# A nanobody against Zymomonas mobilis gluconolactonase

The target is gluconolactonase (gnl) from Zymomonas mobilis subsp. mobilis.

Target sequence: NGSTIGKITKFSPRLDAILDVSTPIEVIASDIQWSEGPVWVKNGNFLLFSDPPANIMRKWTPDAGVSIFLKPSGHAEPIPAGQFREPGSNGMKVGPDGKIWVADSGTRAIMKVDPVTRQRSVVVDNYKGKRFNSPNDLFFSKSGAVYFTDPPYGLTNLDESDIKEMNYNGVFRLSPDGRLDLIEAGLSRPNGLALSPDETKLYVSNSDRASPNIWVYSLDSNGLPTSRTLLRNFRKEYFDQGLAGLPDGMNIDKQGNLFASAPGGIYIFAPDGECLGLISGNPGQPLSNCCFGEKGQTLFISASHNVVRVRTKTFG

Starting nanobody sequence: QVQLQESGGGLVQPGSSLRLSCAASGFTFSNYWMHWVRQAPGKGPEWVSIIARFGNTTSYETSVKGRFSISRDNPSKTLYLQMNSLRPEDSAVYYCARESGYDRQESHTYYFDYRGQGTQVTVSS

The predicted pose of the binder on its target:
């Protein structure tokens, strides 16, 4: 199959244990309005991804290509005039219950979807009586807790939205027993997040060009942050080099290597923080999020109008 | 050289239909997502519609959805906008535009590296 994009850049020989720089970045889906939030569903061997402005959740398999899984994926139609930029679903993960858990920007909730019946239900839609802004991404702990981000990207006028009820853009933790904690309220644009495999660290991206950072939070034994440090600032990449994107989605392999979207593509960081390499799209093409799938050695990447894949040596 | 040339505008009464065309040259037309954008006097540009490289995905600004239809013919390198049930507020210069990017996170707008000279649509009673 012929179509490929972009390139892979090695910054450290340590990248050689993770992927081959000559590996093609293969296009597996085209003509997507905007791809986001890929998740591999092992039970059934298929990829789901969101198309948030289109309000569609799409399915891909090698045999059938792209099809519609849910329409609407987020907010019920008709969409209230002037209230939503992105009425659809966004980040997704398979939960401990085998269902698809969804950061649903348009419904303004964490939702879950039965992958067989395709029925949607609300997990949580408010904190202390105030509706979420437009949840963007989520990540599970091994115990079944879910961390998620609540930036205003789904809402018209963002922080100035007429329907926004919170005066912050939060990062939350929902415990398996239903306790909801606001764990960070000070980020302007919290977006992607991931846990280290030992769950001592939570990575959170901030998608603000004024503060385009990936943060690392140290977590206590209850999964709550005790301190944070800066992994990387991307102002030079965004402003000086004009590279497409802002810090966005992320995922992690079994060795703790972080695969994080930022200006220029998907950056690969070792657990010690060294930047090992970069997977880039074509010039001007952002790579917004990623997931491991198939047998754990395929990295699926949402790449604006495309979904692409890269074969890895590492396991997700 | 990349060129985009719009045609098909005119003066019509409310409720009328028009079909706009955009002739593309100087690039591989089928490699690009294409858009229609419009601009009324004294107003900023307003995004109207988008079409995927092979026409299989389209989307529309809320005020034109159900009335306007974007299409393309890749062999002839031509983009179209069928405009039905025209209203006075549709009056504008219409431009076809080649997508170069999308700022989903800041300005919430598509970037265009090329657009044409435009074609005037005037809807008046």
């Amino acid at each position: 199959n012929g179509s490929t994009i972009g390139k892979i850049t090695k910054f450290s020989p340590r990248l050689d244990a993770i992927l081959d720089v000559s590996t093609p970045i293969e296009v597996i889906a085209s003509d997507i309005q905007w791809s986001e939030g890929p998740v591999w569903v092992k039970n059934g061997n298929f990829l789901l991804f969101s198309d948030p402005p289109a309000n569609i959740m799409r399915k891909w398999t090698p045999d059938a290509g792209v099809s519609i899984f849910l329409k609407p994926s987020g907010h019920a139609e008709p969409i209230p005039a002037g209230q939503f930029r992105e009425p659809g679903s966004n980040g997704m993960k398979v939960g401990p219950d085998g269902k698809i858990w969804v950061a649903d920007s348009g419904t303004r909730a964490i939702m879950k979807v039965d992958p067989v019946t395709r029925q949607r239900s609300v997990v949580v839609d408010n904190y202390k009586g105030k509706r979420f802004n437009s949840p963007n991404d989520l990540f599970f702990s091994k115990s079944g807790a879910v961390y998620f981000t609540d930036p205003p990207y789904g809402l018209t006028n963002l922080d100035e939205s007429d329907i926004k009820e919170m005066n912050y853009n939060g990062v939350f933790r929902l415990s398996p027993d239903g306790r909801l904690d606001l764990i960070e309220a000070g980020l302007s644009r919290p977006n992607g997040l991931a846990l280290s495999p030992d769950e001592t660290k939570l990575y959170v991206s901030n998608s603000d060009r004024a503060s385009p950072n990936i943060w690392v939070y140290s977590l206590d034994s209850n999964g709550l942050p005790t301190s944070r440090t800066l992994l990387r600032n991307f102002r030079k990449e965004y402003f000086d080099q004009g590279l497409a994107g802002l810090p966005d989605g992320m995922n992690i392999d079994k060795q703790g290597n972080l695969f994080a979207s930022a200006p220029g593509g998907i950056y690969i960081f070792a657990p010690d923080g060294e930047c090992l390499g970069l997977i880039s799209g074509n010039p001007g093409q952002p790579l917004s999020n990623c997931c491991f799938g198939e047998k754990g050695q395929t990295l699926f990447i949402s790449a604006s109008h495309n979904v692409v894949r890269v074969r890895t040596k590492t396991f997700g | 050289q990349v060129q985009l040339q719009e045609s098909g505008g005119g003066l019509v009464q409310p409720g009328s239909s028009l079909r706009l065309s955009c002739a593309a040259s100087g690039f591989t037309f089928s490699n690009y997502w294409m858009h229609w954008v419009r601009q009324a006097p004294g107003k900023g540009p307003e995004w109207v519609s988008i079409i995927a490289r092979f026409g299989n995905t389209t989307s529309y600004e809320t005020s034109v959805k159900g009335r306007f239809s974007i299409s393309r013919d890749n062999p002839s390198k031509t983009l179209y906008l069928q405009m039905n049930s025209l209203r006075p507020e549709d009056s504008a210069v219409y431009y076809c535009a080649r997508e170069s990017g999308y700022d989903r996170q800041e300005s919430h707008t598509y970037y265009f590296d090329y657009r044409g000279q435009g074609t005037q649509v005037t809807v008046s009673s």

All structures and binding effects here are computed, and none has been tested by experiment.

## The loops facing target D31 and R85

Would W33L+A52H+R53L hurt how this binder sticks to the target? Yes, it's predicted to hurt, so the starting design remains the baseline. Beforehand, binder W33 rests against target D31, I32, Q33 and H305, while binder A52 touches D31 and R53 forms a salt bridge with it. The variant has no reliable modeled placement, and no single replacement can be blamed.

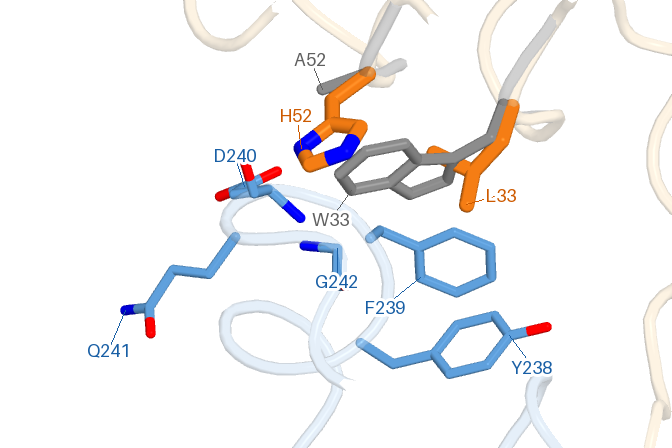
W33L+A52H near target Y238, F239 and D240, with the old binder laid onto the new pose; old side chains are gray, new ones orange and target residues blue. Dashes in these pictures mark polar contacts in a single prediction; the text goes by what most predictions agree on, which may be fewer bonds.

Could you tell me whether S59Q+R104M+H108Y improves affinity? No, predicted affinity is steady, and the baseline stays. Binder Q59 gains a hydrogen bond to the backbone of target A54. M104 trades arginine's salt bridges with target E36 and E86 for packing against Y153, S207 and L246, and binder Y108 loses histidine's hydrogen bond to target R85. Gains elsewhere, including a salt bridge from binder D103 to target R209, may help offset the losses.

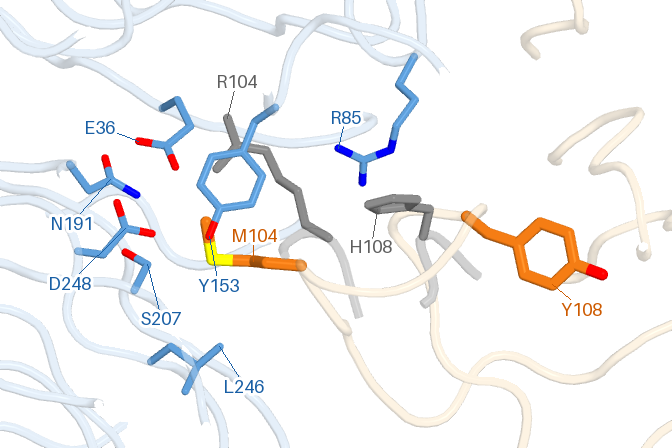
R104M+H108Y with target E36, R85, Y153, S207 and L246.

Is the N56Y variant worse at binding than the baseline? No, it is predicted to be equivalent, and it is not kept. Binder N56, in CDR2, only grazes target D31, and tyrosine finds no lasting partner, so there seems to be little lost or gained.

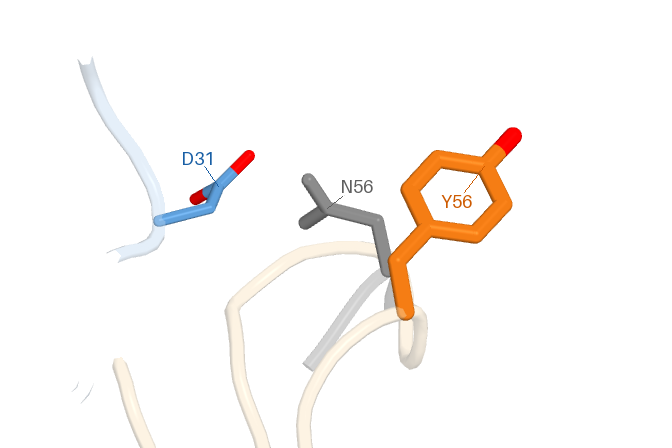
N56Y beside target D31.

Would A52S+N56S+H108Q hurt binding? No, it is expected to help, actually, and all three replacements enter the baseline. Binder S52 touches target D31 as alanine does, and Q108 preserves histidine's packing and hydrogen bond with target R85. Binder S56 adds a hydrogen bond to D31. A small hydroxyl plausibly suits that carboxylate, though this trial cannot separate the three effects.

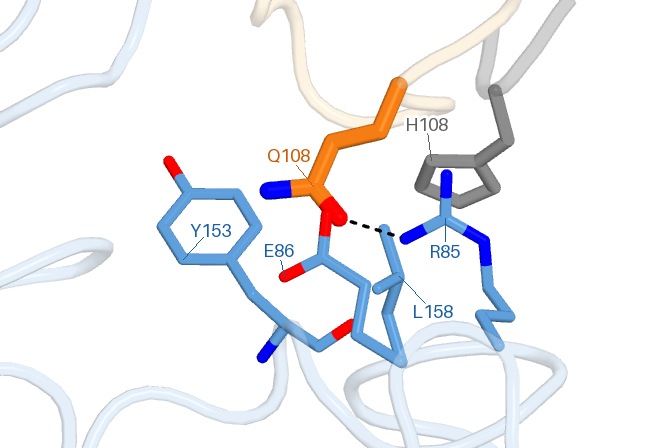
H108Q with target R85, E86, Y153 and L158.

## Around target Q33

Can you say whether W33Q improves affinity? No, predicted affinity drops sharply. The CDR1 tryptophan spreads its rings across target D31, I32, Q33 and H305, whereas the glutamine variant cannot be placed with confidence. A flexible, polar side chain probably cannot supply the same broad packing surface.

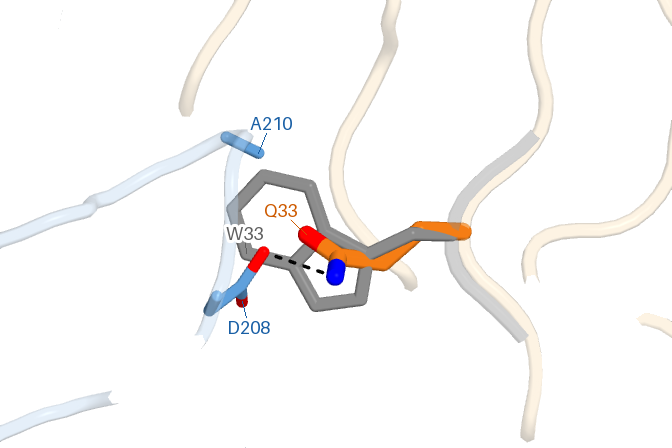
W33Q near target D208 and A210, with the old binder laid onto the new pose.

Is the I50V+S56N+Q108H variant worse than the baseline? Yes, it is predicted to be far worse. In the baseline, binder I50 lies against target Q33, and binder S56 and Q108 hydrogen-bond to target D31 and R85 respectively. The variant's placement is too uncertain to read contacts from. Two replacements simply restore starting residues, which casts suspicion on the shorter valine, but I50V is never tested alone.

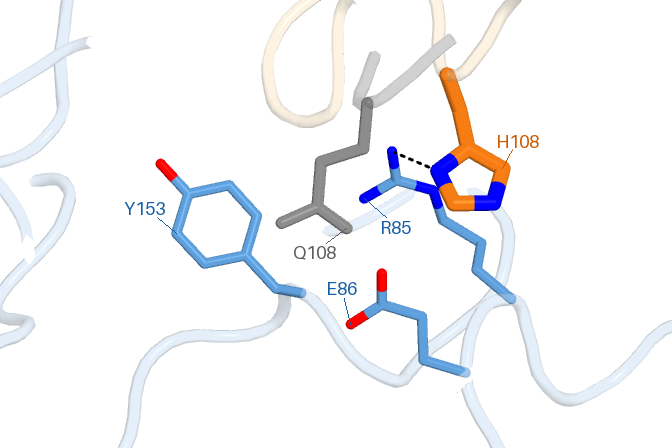
Q108H with target R85, E86 and Y153.

Would W33Y weaken the binder's hold? Yes, it's predicted to hurt badly, and the baseline keeps W33. Tyrosine is aromatic too, yet the model finds no dependable arrangement to replace tryptophan's contacts around target Q33. The size and shape of the double ring appear to matter.

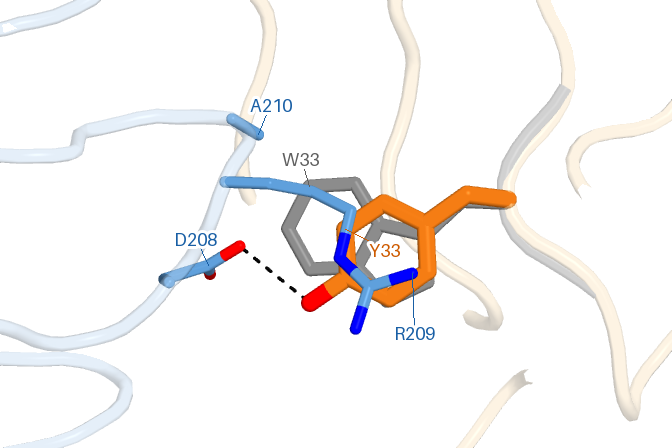
W33Y near target D208, R209 and A210, with the old binder laid onto the new pose.

## CDR2 and the middle of CDR3

I'd be obliged to know: does F54S+Q105Y improve affinity? Yes, predicted affinity improves, and this pair joins the baseline. Binder F54 has no stable contact, while serine there hydrogen-bonds to target D31. In CDR3, Q105 touches target L246, but tyrosine also reaches Y153, S207, G245 and D248, forming a hydrogen bond with D248. Either the extra polar bond in CDR2 or the fuller packing in CDR3 could explain the gain, and both may contribute.

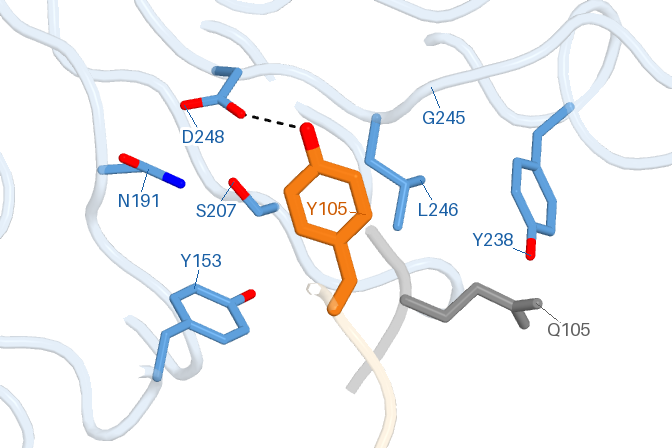
Q105Y among target Y153, S207, G245, L246 and D248.

Does the S59Q variant bind worse than this baseline? Yes, it is modeled as worse. Binder S59 hydrogen-bonds to target Q33, while glutamine merely leans against it. The longer side chain may carry its amide past the position that bond requires.

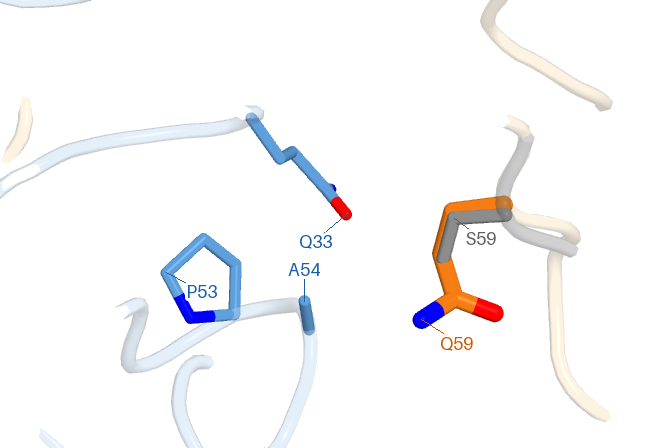
S59Q with target Q33, P53 and A54.

Would R104Y hurt how the binder sticks? No, the prediction shows no real effect, and arginine stays. Binder R104 touches target W34 and forms salt bridges with E36, E86 and D248. Tyrosine gives up the charge but retains the W34 contact and hydrogen-bonds to target E86 and N90. Those bonds may compensate, suggesting that a large, neutral, polar residue can also serve in this acidic region.

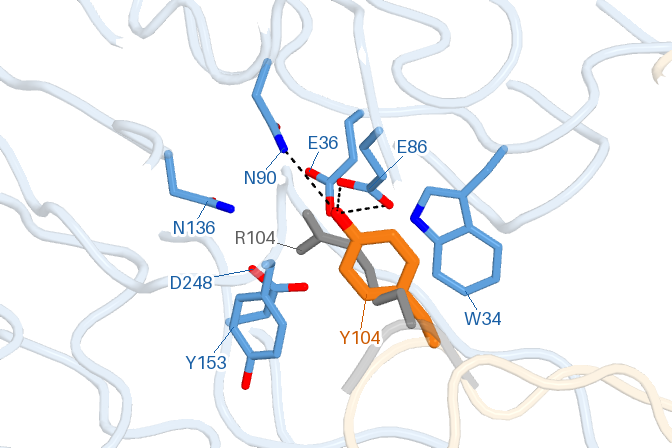
R104Y among target W34, E36, E86, N90 and D248.

Could you tell me whether S59N improves affinity? Yes, predicted affinity improves greatly, and the variant becomes the baseline. Asparagine keeps serine's hydrogen bond to target Q33 and adds one to the backbone of target P53. Nearby, binder T57 gains a bond to target R58, although binder S56 loses its bond to D31. Asparagine is one carbon shorter than glutamine, so their opposite outcomes suggest that the amide needs just this reach.

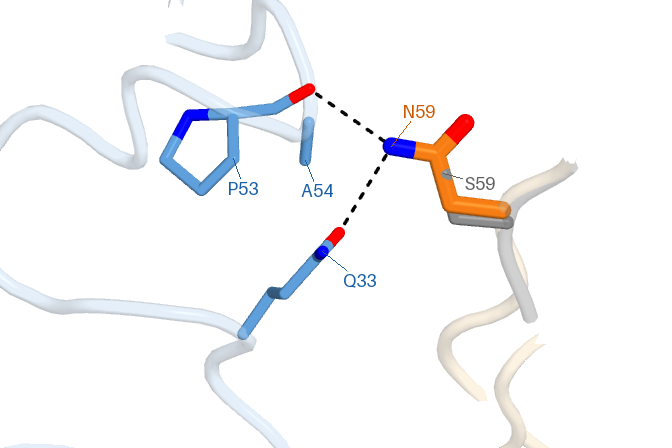
S59N with target Q33, P53 and A54.

Is the R104L variant worse at binding than the baseline? Yes, it is predicted to be much worse. Leucine still meets target W34 and picks up G245 and P286, but the salt bridges to E36 and E86 disappear. The binder shifts, and its residues 52 to 54 lose hydrogen bonds to target D31. Unlike tyrosine, leucine offers the acids no polar partner, which may explain the drop. Nonpolar methionine is tolerated earlier, but in a different baseline and alongside other replacements.

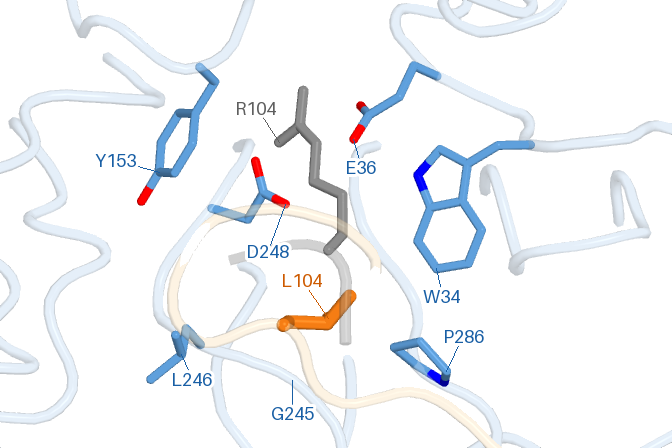
R104L with target W34, E36, G245 and P286.

## The aromatic residues of CDR1 and CDR3

Would W33F+Y102V hurt binding? Yes, it's predicted to hurt, so neither is kept. Binder F33 retains contact with target D31, I32 and H305 but loses Q33. Binder V102 touches target W34, as tyrosine does, and also H305. The smaller ring at binder position 33 is a plausible cause, given the other results there, though Y102V may share responsibility.

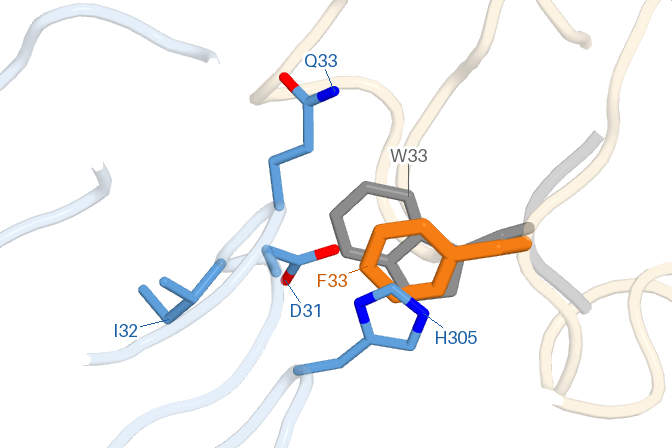
W33F against target D31, I32, Q33 and H305.

May I ask whether Y105G improves affinity? No, predicted affinity falls steeply. Glycine removes both the ring nestled among target Y153, S207, G245 and L246 and the hydroxyl bonded to D248, leaving only glancing contacts. This single replacement suggests that the tyrosine contributes substantially, although glycine may also loosen the loop.

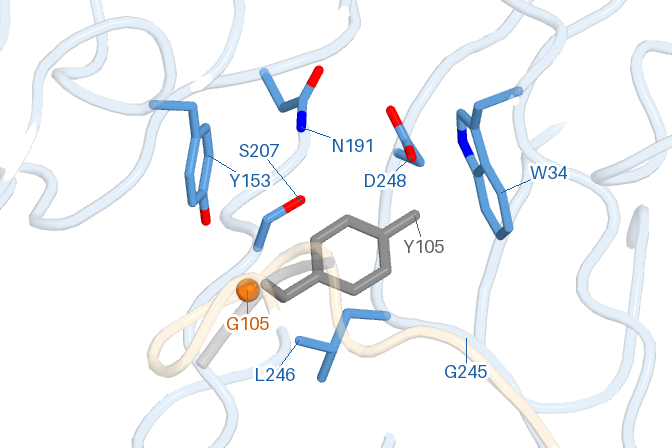
Y105G with target Y153, S207, G245, L246 and D248.

## The whole interface

The best design is the baseline established by S59N. It carries A52S+F54S+N56S+S59N+Q105Y+H108Q, has a confidently modeled interface and is predicted to bind far better than the start.

Final nanobody sequence: QVQLQESGGGLVQPGSSLRLSCAASGFTFSNYWMHWVRQAPGKGPEWVSIISRSGSTTNYETSVKGRFSISRDNPSKTLYLQMNSLRPEDSAVYYCARESGYDRYESQTYYFDYRGQGTQVTVSS

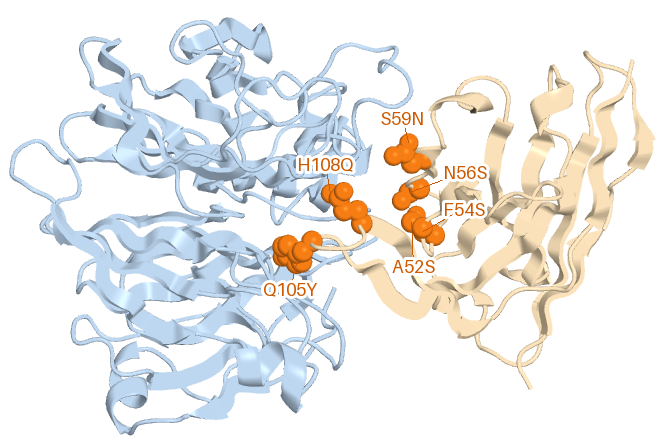
The final complex, with the target pale blue, the binder pale orange and side chains that differ from the start as orange spheres.

What does this target want from a binder? The predictions favor tryptophan at binder position 33, covering target D31, I32, Q33 and H305, and tyrosine at binder position 105, packing around target L246 and bonding to D248. At binder position 104 they favor a large side chain that can donate hydrogen bonds to the target's acids, with arginine and tyrosine about equal.

In CDR2, they favor asparagine at 59, linking target Q33 and the P53 backbone. Serines near target D31 and glutamine at binder position 108 belong to improved variants, though none is tested alone, and binder I50 seems worth preserving.

The predictions argue against smaller residues at binder position 33, even aromatic ones, and against leucine at 104 or glycine at 105. Glutamine at 59 fares worse as a lone replacement, so the length of a polar side chain appears to matter along with its chemistry.